# Editing a nanobody against a metallo-beta-lactamase domain protein

The target is a bacterial metallo-beta-lactamase domain-containing protein.

Target sequence: MVEWSKAFGNIPIYIHEKDRDWVTRRDNSITFWQGKTHQLNRELTLINCGGHFAGGTVLHWGNGAEGKGILLSGDIIQVVADCRYVSFMYSYPNLIPMSAEQVDRIVEAVEPFAFDCIYSAFTHREVTQDAKEALHRSATRYKQAIEGEWSPAISPNSNH

Starting nanobody binder, numbered sequentially along the chain: QVQLQESGGGLVQAGGSLRLSCTASGRISINSIMGWFRQAPGKDREFVAAILLRSGSTDNAGSVKGRFTISRDNAKNTVYLQMNSLKPEDTAVYYCAALNINLGGGLSLSFYWGQGTQVTVSS

Structures and outcomes alike are computed predictions, with no lab measurement behind them.

## Design 1

Q: Binder Gly106, in CDR3, has no steady target contact. Which way does G106P shift predicted affinity?

A: Upward, so this becomes the baseline. Pro106 packs against target Asp19, Trp22 and Phe53. Its ring probably supplies missing nonpolar surface and may also stiffen the loop.

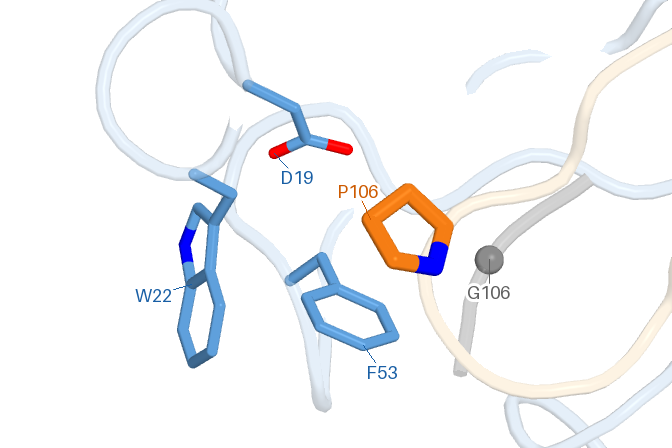
G106P beside target Asp19, Trp22 and Phe53, with the old side chain gray, the new one orange and target residues blue. Each close-up shows one of several predicted models, with close polar atoms joined by dashes; the discussion ignores those that don't recur across predictions.

## Design 2

Q: Binder Ile51 grazes target Trp61, Ile101 meets Leu59, Leu109 meets Tyr14 and Leu46, and Phe111 touches Trp4, Phe8 and Ile11. Should I51T+I101V+L109Y+F111Y bind worse than the baseline?

A: Yes, it is predicted to, and the baseline stays. Binder Val101 hardly reaches target Leu59, while Tyr111 trades its predecessor's partners for Leu40. Looser nonpolar packing may contribute.

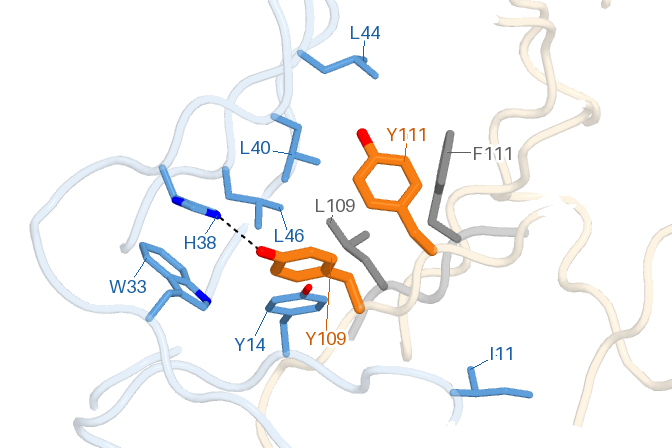
L109Y and F111Y near target Ile11, Tyr14, Leu40 and Leu46.

## Design 3

Q: Binder Ala50, in CDR2, touches target Trp4. Gly105 grazes Phe53 and Asp75, and Phe111 contacts Trp4, Phe8 and Ile11. Is A50I+G105R+F111A expected to bind more tightly or more loosely?

A: More tightly, and all three edits carry forward. Binder Ile50 spans target Trp4 and Trp61, while Arg105 packs against Trp22 and forms a salt bridge with Asp75. These gains plausibly outweigh Ala111 retaining only target Phe8.

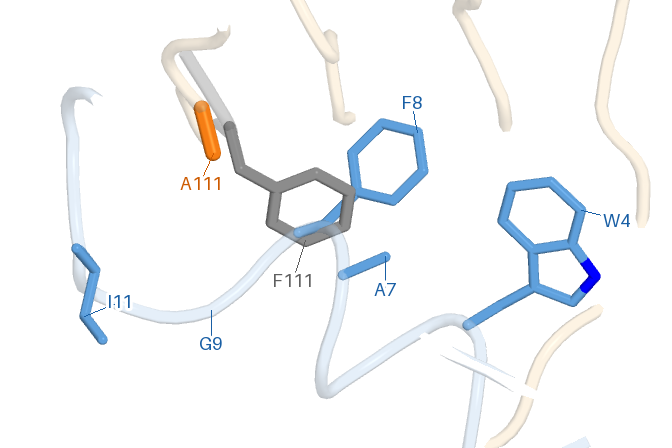
F111A near target Trp4, Phe8 and Ile11.

## Design 4

Q: Binder Arg54, in CDR2, pairs with target Glu126 and hydrogen-bonds to the backbone of Ser120, Phe122 and Arg125. Binder Asp59 bonds to target Asn63, Arg105 pairs with Asp75, and Ser110 grazes Pro12 and Ile13. Does R54I+D59T+R105F+S110T bind more tightly in the prediction?

A: No, far less tightly, so the baseline stands. The pose shifts, and binder Ile54 keeps only its packing against target Tyr119. Binder Phe105 reaches target Trp22 and Phe53, but that probably cannot repay two lost salt bridges and several hydrogen bonds.

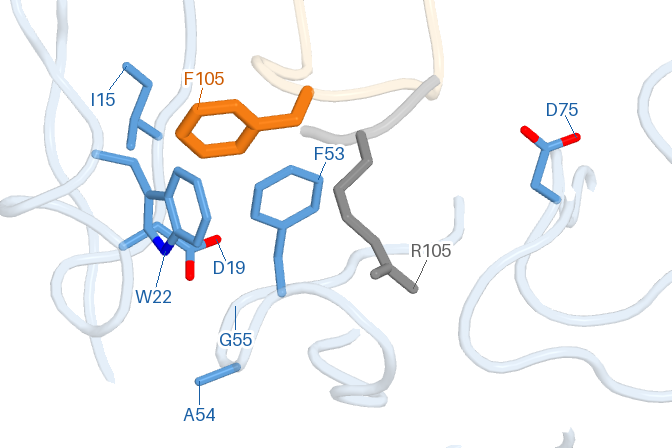
R105F near target Asp19, Trp22, Phe53 and Asp75.

## Design 5

Q: Binder Ser57 touches target Trp61 and Ala65, Ile101 meets Leu59, Leu107 meets Thr57 and Val58, and Leu109 contacts Tyr14, Leu40 and Leu46. Predict how S57Y+I101L+L107M+L109F shifts affinity.

A: Downward; affinity likely drops sharply, and the baseline stays. The pose moves, binder Leu101 leaves target Leu59, and Arg105 loses its salt bridge. The edits are largely nonpolar, so shape may be the problem.

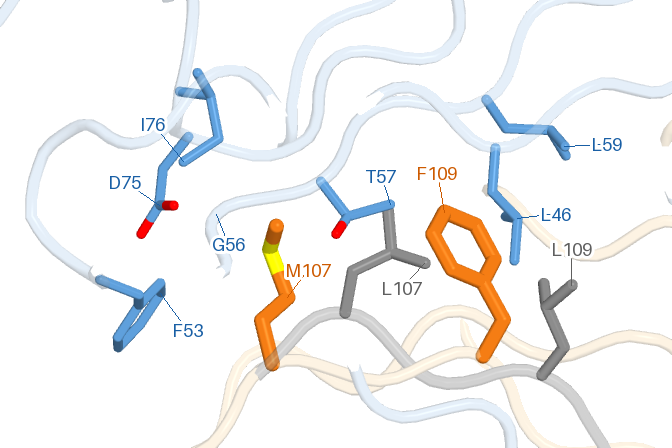
L109F and L107M near target Leu46, Thr57 and Leu59.

## Design 6

Q: Binder Ser108, in CDR3, rests against target Ile15. Should S108R be expected to bind worse than the baseline?

A: No, about the same, and the edit is not kept. Arg108 also rests against target Ile15 and finds no charged partner, which may explain the lack of effect.

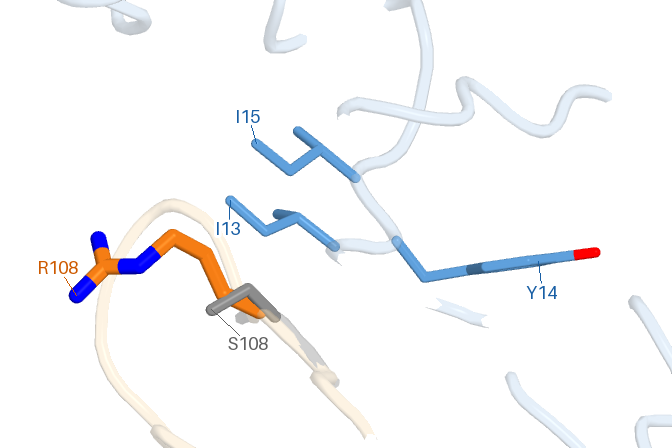
S108R beside target Ile13, Tyr14 and Ile15.

## Design 7

Q: Binder Asn31 grazes target Leu72 and Ala121, Ser55 meets Tyr119, Asp59 bonds to Asn63, and Leu109 contacts Tyr14, Leu40 and Leu46. Is N31R+S55A+D59K+L109W predicted to bind more tightly or more loosely?

A: Far more loosely, leaving the baseline unchanged. The variant has no reliable pose, so contacts cannot explain the result. Crowding by the bulky binder Trp109 is one possibility.

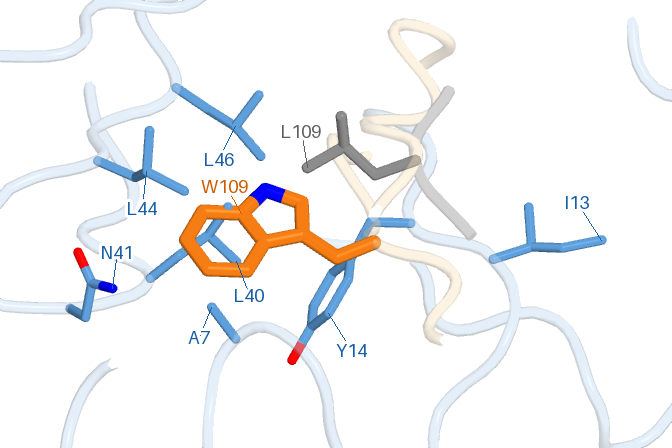
L109W, laid onto the earlier design's pose, near target Tyr14, Leu40 and Leu46.

## Design 8

Q: Binder Arg54 holds target Glu126 and the nearby backbone, Ala98 grazes Phe8, Ser108 meets Ile15, and Ser110 grazes Pro12 and Ile13. Is R54Y+A98D+S108Q+S110G modelled to bind more tightly?

A: No, much less tightly, and the baseline stays. Again there is no trustworthy pose. Tyrosine cannot reproduce arginine's salt bridge, but any of the four edits could contribute.

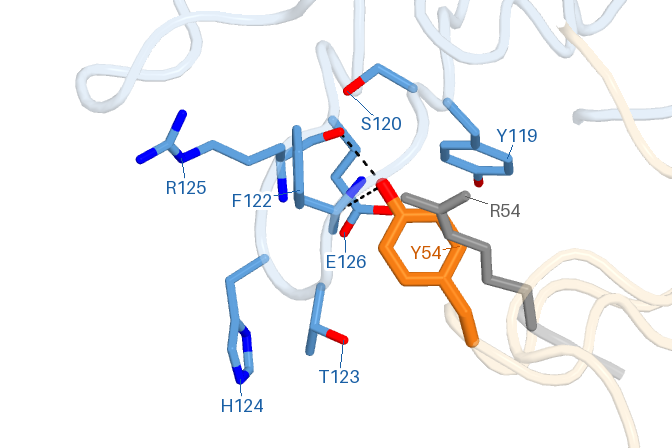
R54Y near target Tyr119, Ser120, Phe122 and Glu126.

## Design 9

Q: Binder Ile50 packs against target Trp4 and Trp61. In which direction does I50A move predicted affinity?

A: Downward, so Ile50 stays. Ala50 keeps target Trp4 but loses Trp61, probably because a methyl group is too short to span both rings. This single reversal supports a contribution from Ile50 in design 3.

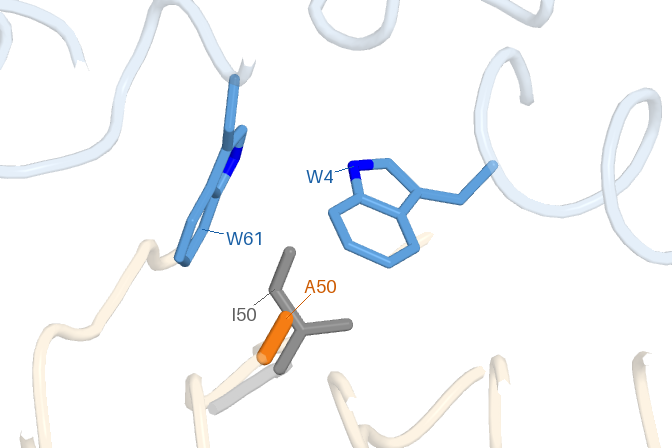
I50A with target Trp4 and Trp61.

## Design 10

Q: Binder Leu52 packs against target Trp61, Ile70 and Tyr119. Binder Asp59 bonds to target Asn63 near the like-charged Glu43, Arg105 pairs with Asp75, and Ala111 touches Phe8. Should L52Y+D59R+R105M+A111L bind worse?

A: Yes, far worse by prediction, and the baseline holds. Binder Arg59 gains a salt bridge with target Glu43, but Met105 gives up Asp75 and Trp22, and Tyr52 exchanges Ile70 for Leu72. Relieving one charge repulsion apparently cannot offset the other changes.

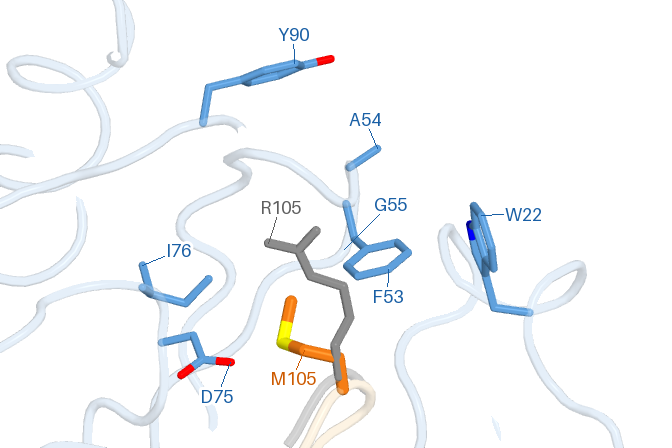
R105M near target Trp22, Phe53 and Asp75.

## Design 11

Q: Binder Ile101, in CDR3, packs against Leu59 on a target strand. Would you expect I101S to bind more tightly or more loosely?

A: More loosely, says the prediction, so Ile101 stays. Ser101 only brushes target Leu59. A small polar side chain probably covers this hydrophobic spot poorly.

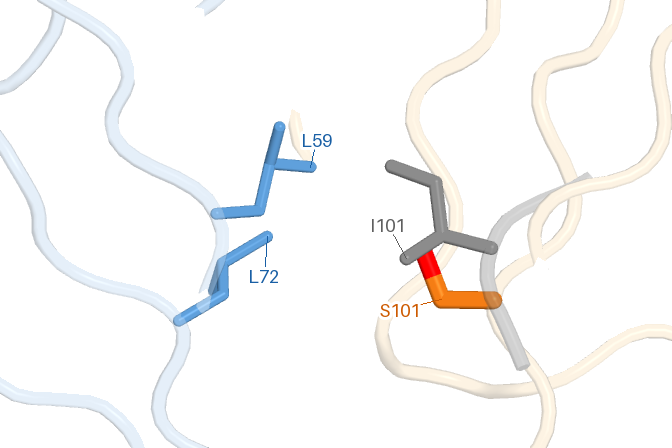
I101S near target Leu59 and Leu72.

## Design 12

Q: Binder Ile33, in CDR1, touches target Phe8. Ser55 meets Tyr119, Ser108 meets Ile15, and Leu109 contacts Tyr14, Leu40 and Leu46. Does I33M+S55G+S108R+L109I bind more tightly in the prediction?

A: Yes, and all four edits enter the baseline. Binder Met33 reaches target Leu44 and Trp61, Gly55 eases off Tyr119, and Arg108 meets Ile13. Binder Ile109 packs against target Leu59 and keeps the backbone hydrogen bond to Tyr14. Better nonpolar fit is plausible, though no edit can take the credit; S108R alone was neutral earlier.

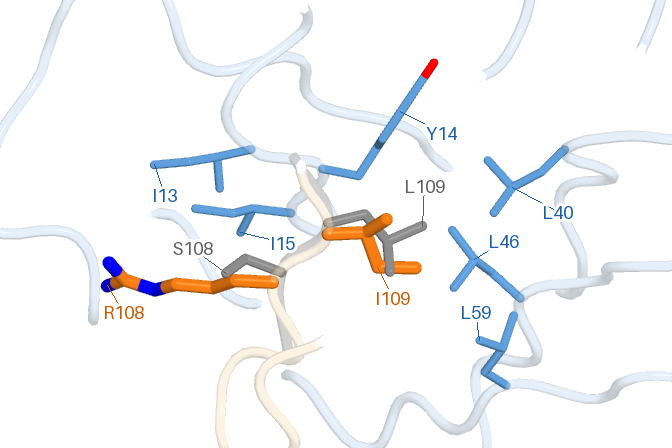
L109I and S108R near target Ile13, Tyr14 and Leu59.

## Design 13

Q: Binder Arg54 holds target Glu126 and the nearby backbone, and Ser57 touches Trp61 and Ala65. Binder Pro106 meets target Ile15, Asp19 and Trp22, while Leu107 meets Leu46, Thr57 and Val58. Predict how R54T+S57L+P106S+L107F shifts affinity.

A: Downward; affinity likely falls a long way, and the baseline stays. Binder Thr54 loses the polar network and Ser106 has no steady contact. New packing by binder Leu57 and Phe107 seems unable to compensate.

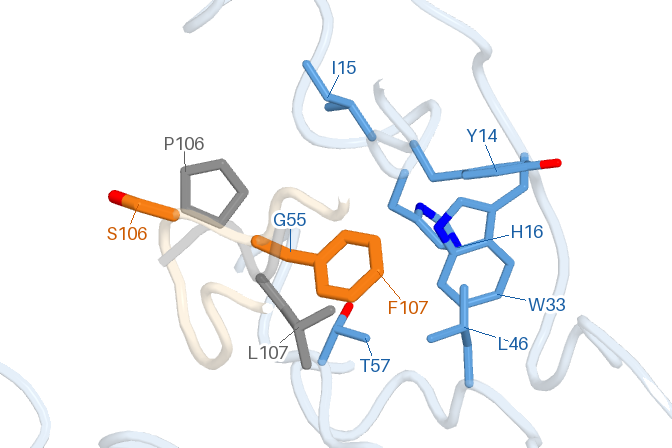
L107F and P106S near target Tyr14, Ile15, Leu46 and Thr57.

## Design 14

Q: Binder Ile50 spans target Trp4 and Trp61. Leu52 sits among target Trp61, Ile70, Leu72 and Tyr119, and Leu103 meets Leu72 and Gly74. Should I50F+L52K+L103F bind worse?

A: Yes, it is predicted to be far worse and is dropped. No dependable pose emerges, so any reason is tentative: binder Lys52 would put a charge in a hydrophobic patch, and the phenylalanines may crowd it.

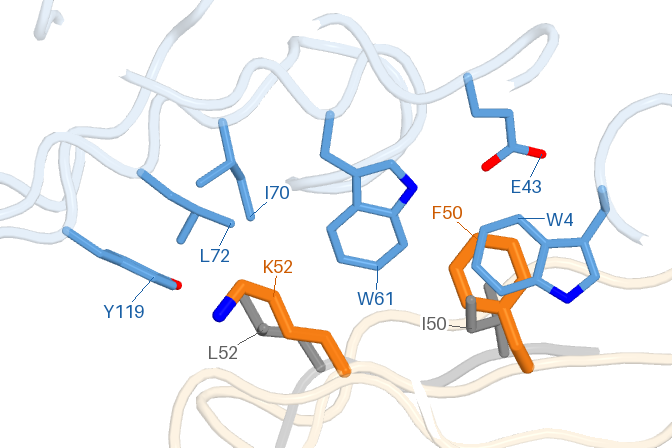
L52K and I50F near target Trp4, Trp61, Ile70 and Tyr119.

## Design 15

Q: In CDR3, binder Leu99 touches target Phe8, Leu103 meets Leu72 and Gly74, and Arg108 meets Ile13. Is L99Y+L103H+R108T predicted to bind more tightly or more loosely?

A: More loosely, and the baseline remains. Binder His103 and Thr108 keep the same partners, while Tyr99 moves to target Leu44. The unedited binder Arg105 loses target Ile76 and its backbone bonds to Met89 and Tyr90, suggesting an indirect cost along the loop.

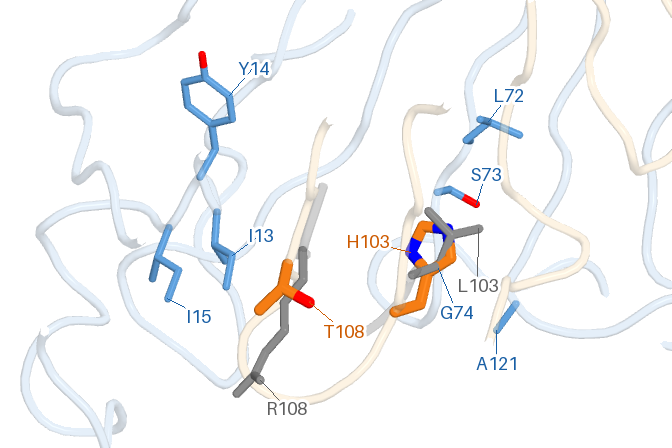
L103H and R108T near target Ile13, Leu72 and Gly74.

## Design 16

Q: Binder Arg54 holds target Glu126 and the nearby backbone, Gly104 has no steady contact, and Leu107 meets Leu46, Thr57 and Val58. Is R54G+G104A+L107D expected to bind more tightly?

A: No, far less tightly, so the baseline stays. Binder Gly54 loses the polar network, and Arg105 loses its salt bridge. Binder Asp107 hydrogen-bonds to target Thr57 but leaves Leu46 and Val58; its charge probably suits that nonpolar surface poorly.

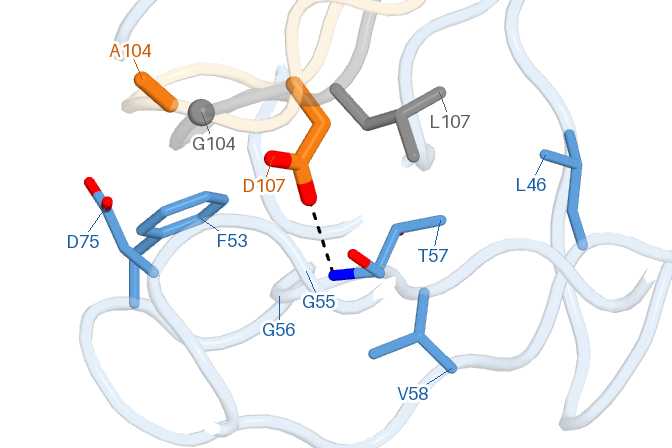
L107D and G104A near target Leu46, Thr57, Val58 and Asp75.

## Design 17

Q: Binder Ile50 spans target Trp4 and Trp61, and Ala111 touches Phe8. Binder Arg105 pairs with target Asp75 and contacts Trp22, Ile76, Met89 and Tyr90. Which way does I50A+R105S+A111Y shift predicted affinity?

A: Downward, and the baseline stands. Binder Ala50 has no steady contact, Ser105 touches only target Phe53, and Tyr111 moves to Ala7, Ile11 and Pro12. I50A already hurt on its own, so the cost of the other edits is uncertain.

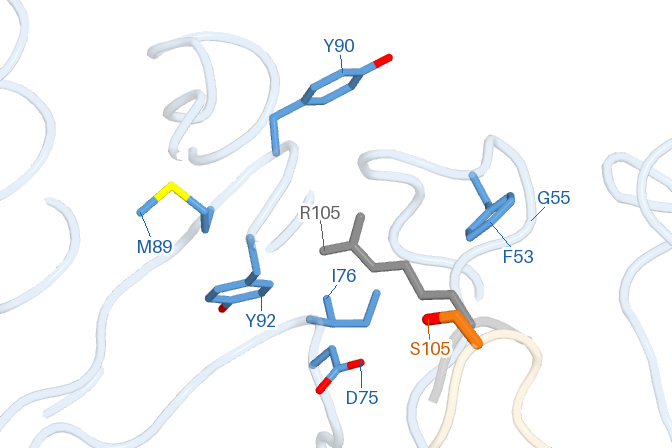
R105S near target Phe53, Asp75, Met89 and Tyr90.

## The resulting binder

Design 12 is the overall best, carrying I33M+A50I+S55G+G105R+G106P+S108R+L109I+F111A. It is predicted to bind far better than the start, with a confidently modelled interface.

Final sequence: QVQLQESGGGLVQAGGSLRLSCTASGRISINSMMGWFRQAPGKDREFVAIILLRGGSTDNAGSVKGRFTISRDNAKNTVYLQMNSLKPEDTAVYYCAALNINLGRPLRISAYWGQGTQVTVSS

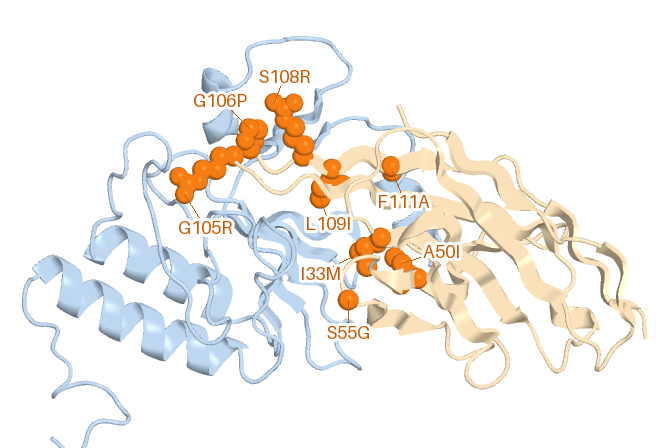
The whole final complex, target pale blue and binder pale orange, with side chains that differ from the start as orange spheres.

## What this target wants

The predictions favor aliphatic side chains against the target's hydrophobic surface. Single edits give the clearest support: binder Pro106 against target Trp22, Ile50 across Trp4 and Trp61, and Ile101 against Leu59. Binder Met33, Leu52, Leu103, Leu107 and Ile109 extend this packing, and the Ile109 backbone bonds to target Tyr14.

They also favor two binder arginines that combine a salt bridge with backbone hydrogen bonds: Arg54 at target Glu126 and Arg105 at target Asp75. Every design replacing either fares worse, although always alongside other edits. Binder position 108 accepts serine or arginine.

The predictions argue against shrinking binder Ile50 or Ile101. Less certainly, because these edits come only in groups, they disfavor aromatics at binder position 109 and charges at 52 or 107.